# Minibinder mutations against a Burkholderiales cell wall hydrolase

The most distinctive residue of this site on the target, a cell wall hydrolase from Burkholderiales, is a helical leucine that the starting 64-residue minibinder met through both its side chain and its backbone.

Target sequence: MVLASALLCLALNVYYESRSEPILGQYAVAAVTMNRADGDRSKVCEVVTKPHQFSWTTRRVRRKGDSYTLVKSAAPKDEEAWELAKKVAWQTLHGHKVDVTHGATFYHANYVRPAWSKEFKRSAVIGKHIFYTQT

Starting binder: SVRALMKRLNDLQIQFFDAFEAGDPKKIEILIQILEVLDELAAKGAGMPSIKEAFKKLYEMVKQ

A model of the two together, with the target as the first chain:
């Protein structure tokens, strides 16, 4: 499956990064993804597939020339979680949206302590994720 | 029950984001109900203070 659709790329990122999070946390991951894309849907797949940004991509996304593909075994298998991820992604891309992270472009799970988190400003805590802006 | 309140909390979250997308003025009432369910959960020992704070901030954002 070629990762060329903003909807597909965003939905996959929400699914793999936040399907075990509260619903509010799924909208938060979508918001961070769009904030990194500067609100530009043409950049969403680039943001999601950038090396070392989202760990789920390491084993599930392959580079073929100038494009990226989802390996067949990585198709979402949790149907309910996948439908919710697609809904969250669609609303984030197409509707009026509220940024529940207040402009965050970084986050980490509360059980890790990345060195960069000491330099950044917390902007939200939602579920197990802590969200940050760079200032 | 805590399980019933958790299900209601999930349903209300979905309803809120649908109402927000539709421009439905009921989004404010739904946020108030979310905060009430969070308070009921807290009274039963299942409080989620960071989630409550996030929804209080969201309420302040959308009521304007």

That leucine, Leu24, lies in a nonpolar patch with Pro22, Ile23, Tyr27, Val98 and Val100, bordered by the polar Lys87, Gln91 and His96. The binder covered this surface with helices 1 and 3. All structures and binding effects here were predicted from computer models, not measured. Each trial made one mutation in the parent sequence, meaning the best design up to that point.

## Trial 1: Leu58Phe

In simulations of the complex, the Leu58Phe variant bound far less favorably than the parent sequence. Leu58, on binder helix 3, had rested against target Val98 and Val100, and the variant could not be placed reliably. A rigid ring was probably too bulky for that spot.

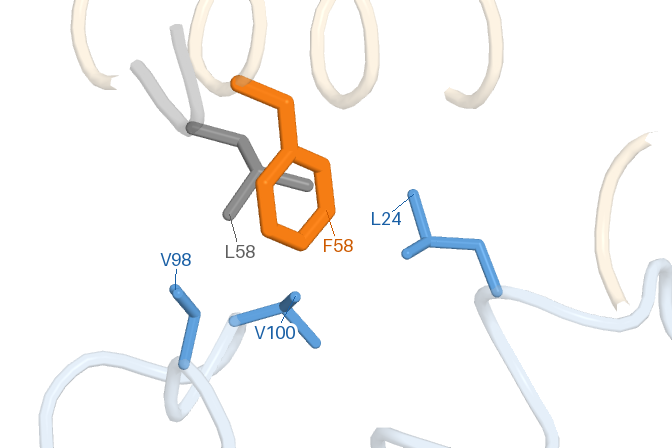
Leu58Phe, with the old side chain in gray, the new one in orange, and target Leu24, Val98 and Val100 in blue. Throughout, dashed lines are the polar contacts of just the one model drawn; the text goes by what most predictions agree on, which may be fewer bonds.

## Trial 2: Gln13Tyr

Carrying Gln13Tyr, the binder formed a much weaker predicted interaction than the parent sequence. On helix 1, Gln13 had touched target Ile23 and hydrogen-bonded to the backbone of Leu24. Tyrosine gave no trustworthy binding mode, perhaps because its ring could not put a polar group where the amide had been.

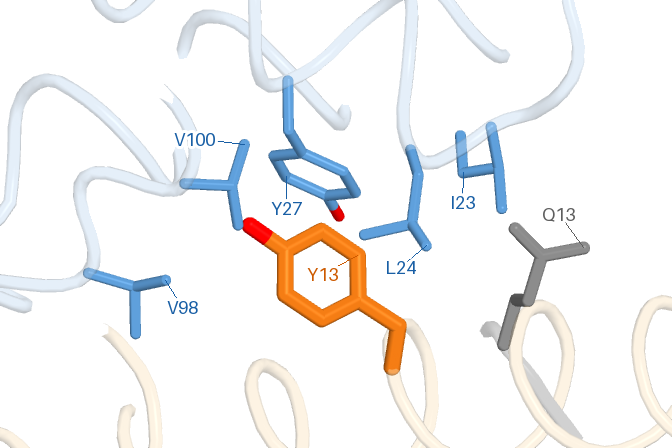
Gln13Tyr beside target Ile23, Leu24, Tyr27, Val98 and Val100.

## Trial 3: Asp18Ile

With Asp18Ile in place, the binder was predicted to underperform the parent sequence. Asp18 on helix 1 had formed a salt bridge with target Lys87 and a hydrogen bond to Gln91. An isoleucine side chain can make neither, a likely reason for the loss, although the variant's placement was uncertain.

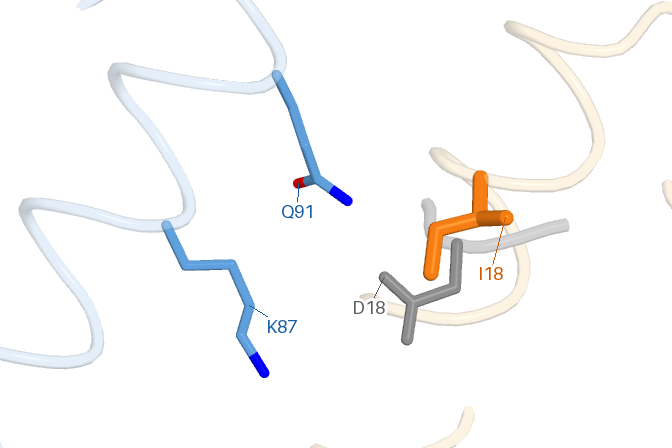
Asp18Ile with target Lys87 and Gln91.

## Trial 4: Glu21Ala

The way I saw it, Glu21Ala was a large gain for predicted binding. Glu21 on helix 1 had only grazed target Gln91 and His96. Alanine settled against Gln91, and its backbone hydrogen-bonded to that of His96. Trimming a long, charged side chain plausibly let the main chains approach each other. This variant became the parent sequence.

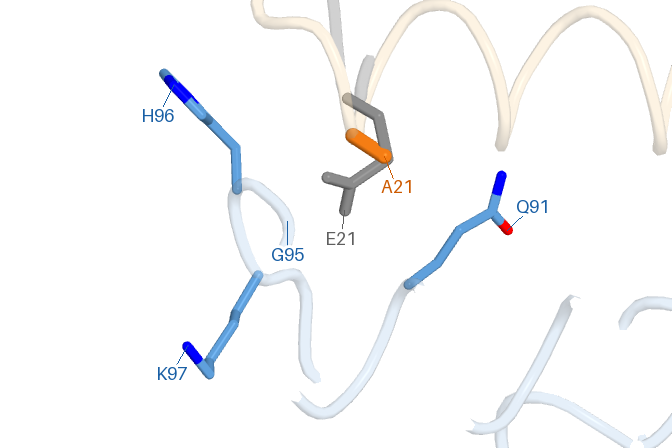
Glu21Ala near target Gln91, Gly95, His96 and Lys97.

## Trial 5: Gln13Trp

In the modelled complex, the Gln13Trp variant bound much less favorably than the parent sequence. No dependable arrangement emerged to replace glutamine's contacts with target Ile23 and the Leu24 backbone. Tryptophan can donate a hydrogen bond, but like tyrosine it probably lacked the shape to make this one.

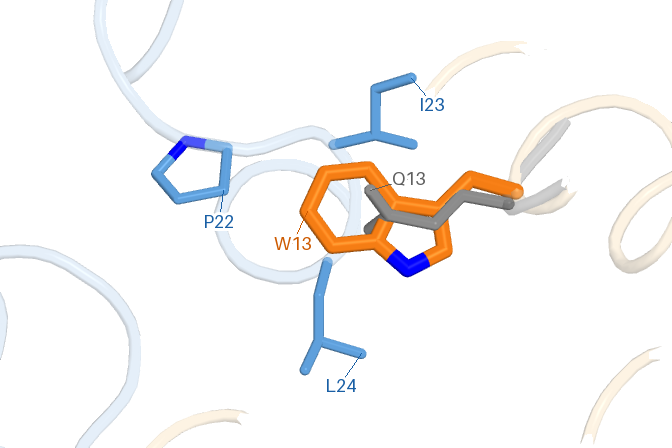
Gln13Trp laid onto the earlier design's pose, with target Pro22, Ile23 and Leu24.

## Trial 6: Phe55Gln

Carrying Phe55Gln, the binder had a weaker computed interaction than the parent sequence. Both side chains reached from helix 3 to target Leu24, but binder Gln13 lost its hydrogen bond and Ala21 lost its hold on target Gln91 and His96. Binder Ile14 newly touched target Lys87. I suspect that swapping the ring for a polar group shifted how the whole binder sat.

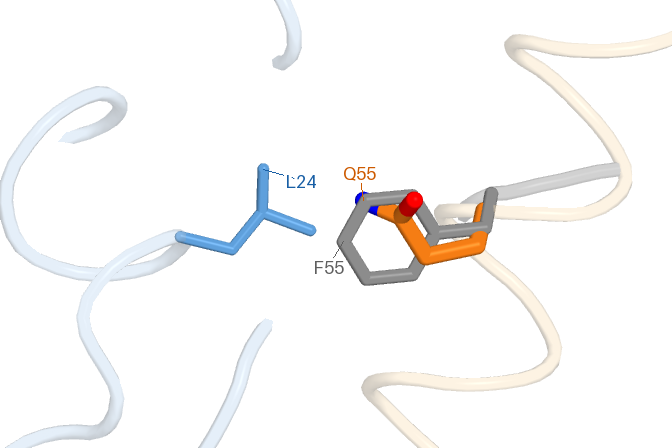
Phe55Gln next to target Leu24.

## Trial 7: Ile51Leu

With Ile51Leu in place, the binder outperformed the parent sequence in the predictions. This helix 3 position stayed against target Pro22 and traded Ile126 for Leu24, while binder Ala21 lost its backbone hydrogen bond. Leucine branches farther from the main chain, which may have suited the central patch better. The mutation was carried forward with Glu21Ala.

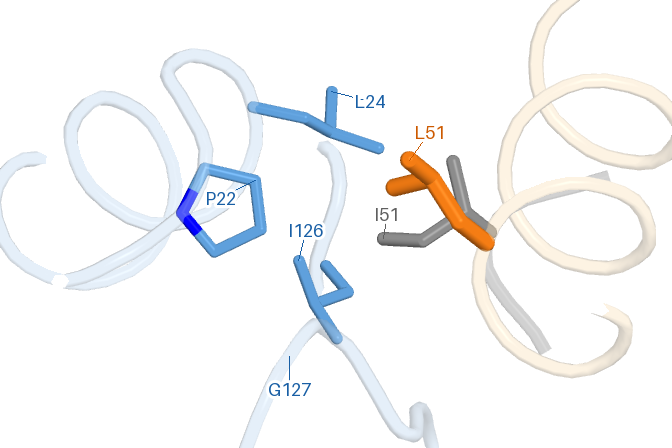
Ile51Leu among target Pro22, Leu24, Ile126 and Gly127.

## Trial 8: Asn10Asp

As I read it, Asn10Asp was a large loss for modelled binding. Asn10 on helix 1 had leaned on target Ile23, and the variant found no convincing position. Since the two side chains are nearly the same size, the likely cost was placing a negative charge against a nonpolar surface.

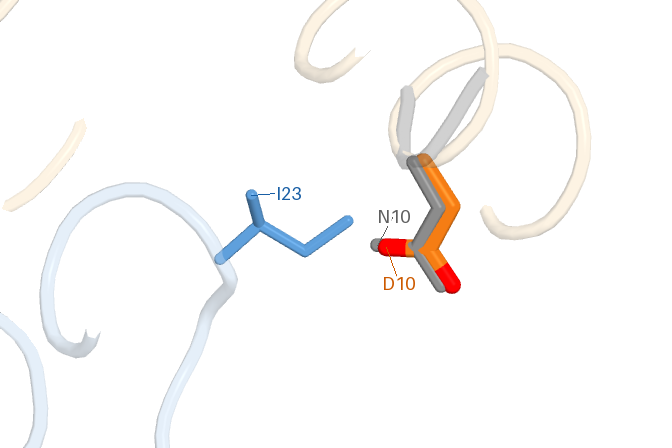
Asn10Asp superimposed on the earlier design's pose, beside target Ile23.

## Trial 9: Asp18His

In simulations, the Asp18His variant bound far less favorably than the parent sequence. The salt bridge to target Lys87 disappeared, and the hydrogen bond to Gln91 gave way to a glancing touch. Binder Ser50 also left target Val125. Together with Asp18Ile, this suggested a need for the carboxylate, which polarity alone did not meet.

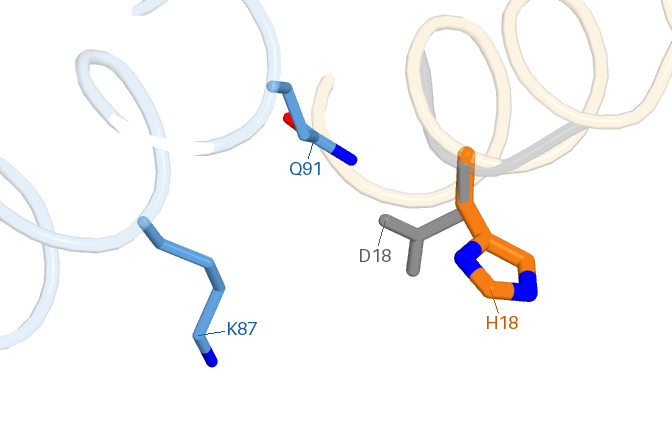
Asp18His alongside target Lys87 and Gln91.

## Trial 10: Phe20Val

Carrying Phe20Val, the binder formed a stronger predicted interaction than the parent sequence. On helix 1, valine gave up the ring's contact with target His96 but kept Lys97 and Val98. Binder Ala21 regained its backbone hydrogen bond to His96, and binder Lys57 now met target His102 and hydrogen-bonded to the Ser123 backbone. Less bulk apparently let both helices seat better, and Phe20Val joined the parent sequence.

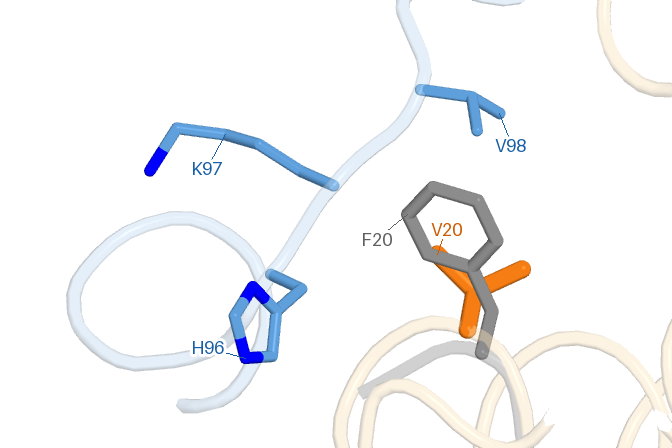
Phe20Val with target His96, Lys97 and Val98.

## Trial 11: Phe17Leu

With Phe17Leu in place, the binder was predicted to fall far short of the parent sequence. From helix 1, Phe17 had spanned target Leu24, Tyr27 and Val100, whereas leucine reached only Tyr27. It seemed too small to fill the space, and a new contact between binder Val62 and target Val98 did not compensate.

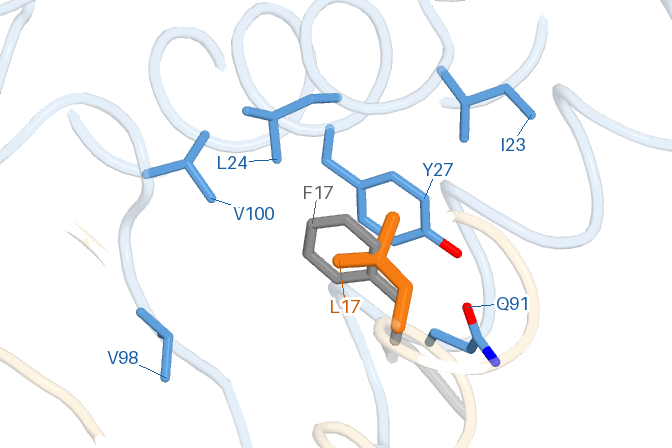
Phe17Leu among target residues including Leu24, Tyr27 and Val100.

## Trial 12: Phe17Tyr

To my eye, Phe17Tyr was a heavy loss for computed binding. The ring kept target Leu24 and Tyr27 but lost Val100, and binder Lys57 let go of target His102 and Ser123. The added hydroxyl may have been hard to accommodate in these nonpolar surroundings.

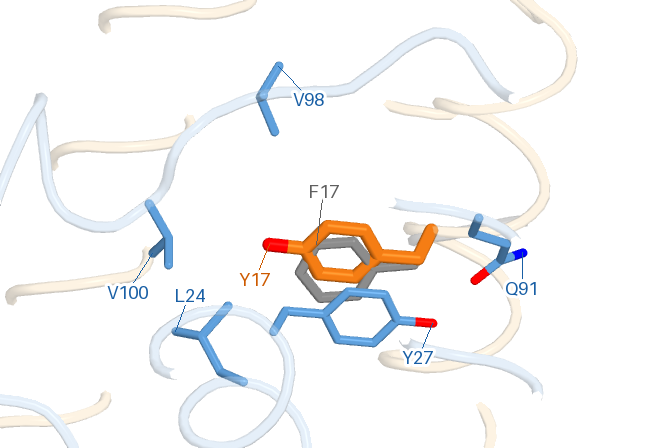
Phe17Tyr with target Leu24, Tyr27, Gln91, Val98 and Val100.

## Trial 13: Lys57Ser

In the simulated complex, the Lys57Ser variant bound about as favorably as the parent sequence. On helix 3, serine replaced lysine's contacts with target His102 and the Ser123 backbone by a hydrogen bond to His102, while binder Ser50 lost target Val125. The changes may have roughly cancelled, and Lys57 was kept.

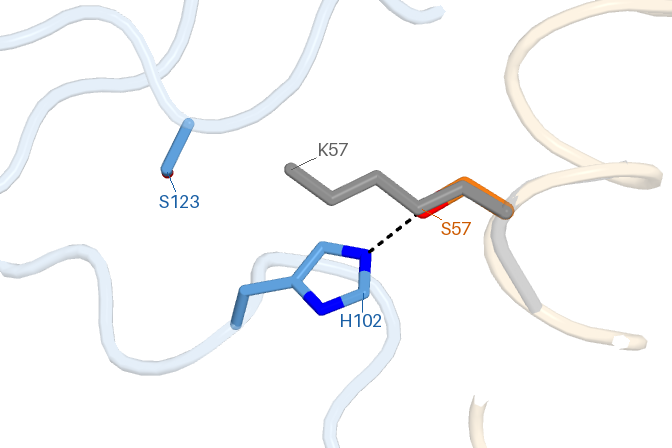
Lys57Ser near target His102 and Ser123.

## Trial 14: Gly23Asn

Carrying Gly23Asn, the binder formed a predicted interaction that roughly matched that of the parent sequence. Gly23, in a binder loop, had just brushed target His96, and asparagine made fuller contact. That extra touch at the rim seemed to be worth little, and glycine stayed.

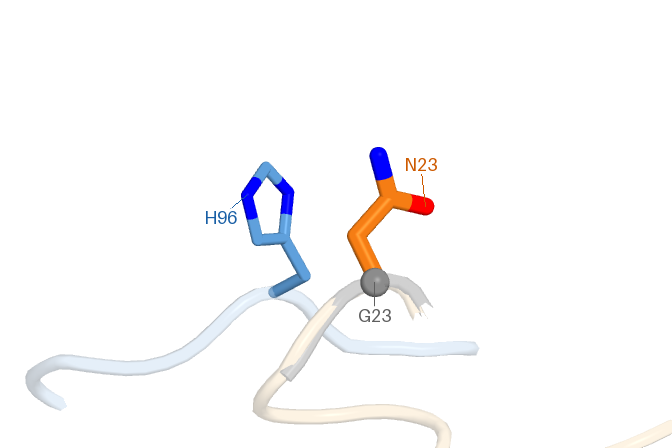
Gly23Asn beside target His96.

## Trial 15: Ser50Ile

With Ser50Ile in place, the binder greatly underperformed the parent sequence in the models. Both side chains lay against target Val125 from helix 3, so the contacts did not explain the drop. Crowding by the branched side chain is only a guess.

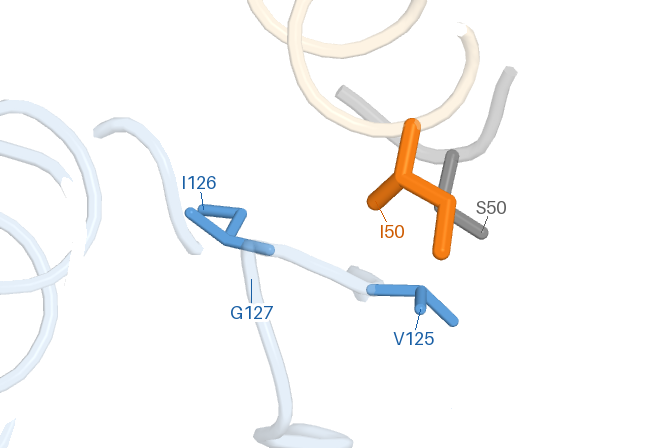
Ser50Ile with target Val125, Ile126 and Gly127.

## Trial 16: Gln13Met

The way I saw it, Gln13Met was a large loss for expected binding. Methionine resembles glutamine in length and flexibility, yet the variant had no reliable placement. Bulk alone therefore seemed unlikely to explain the losses at this position. All the replacements lacked the amide that had bonded to the target's Leu24 backbone.

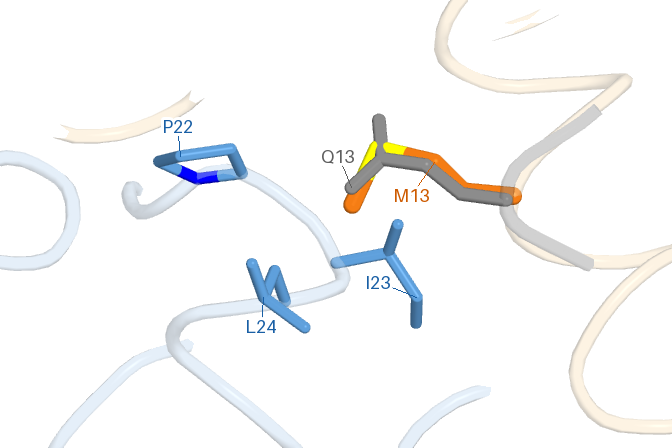
Gln13Met near target Pro22, Ile23 and Leu24.

## Glu21Ala + Ile51Leu + Phe20Val

The best design of the series carried Glu21Ala + Ile51Leu + Phe20Val. It was predicted to bind far better than the start, with a confidently modelled interface.

Final binder: SVRALMKRLNDLQIQFFDAVAAGDPKKIEILIQILEVLDELAAKGAGMPSLKEAFKKLYEMVKQ

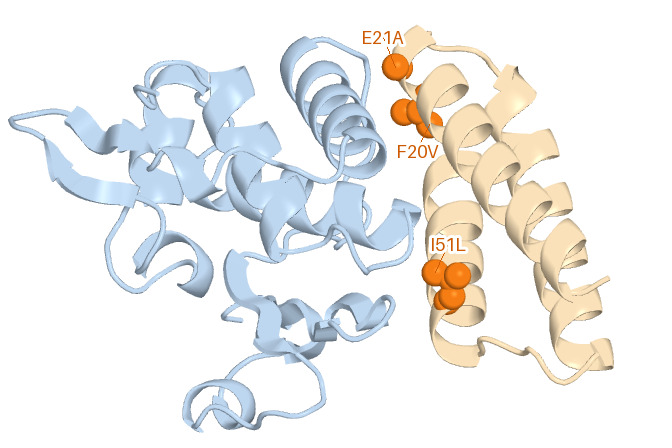
The whole final complex, with the target in pale blue, the binder in pale orange and the side chains that differ from the start as orange spheres.

## What this target wants from a binder

The predictions favor a closely fitted nonpolar center. Binder Phe17 spans target Leu24, Tyr27 and Val100, binder Leu51 and Phe55 cover Leu24, and binder Leu58 meets Val98 and Val100. Around it they favor specific polar residues on the binder: Gln13 for the Leu24 backbone, Asp18 for Lys87 and Gln91, and a neutral Asn10 beside Ile23. Facing the target loop from His96 to Val98, they prefer small side chains, Val20 and Ala21. Binder positions 23 and 57 each tolerated the one alternative tried.

The models argue against removing the amide at binder position 13 or the carboxylate at 18, putting a negative charge at 10, shrinking or hydroxylating the ring at 17, making 55 polar, or enlarging 50 or 58.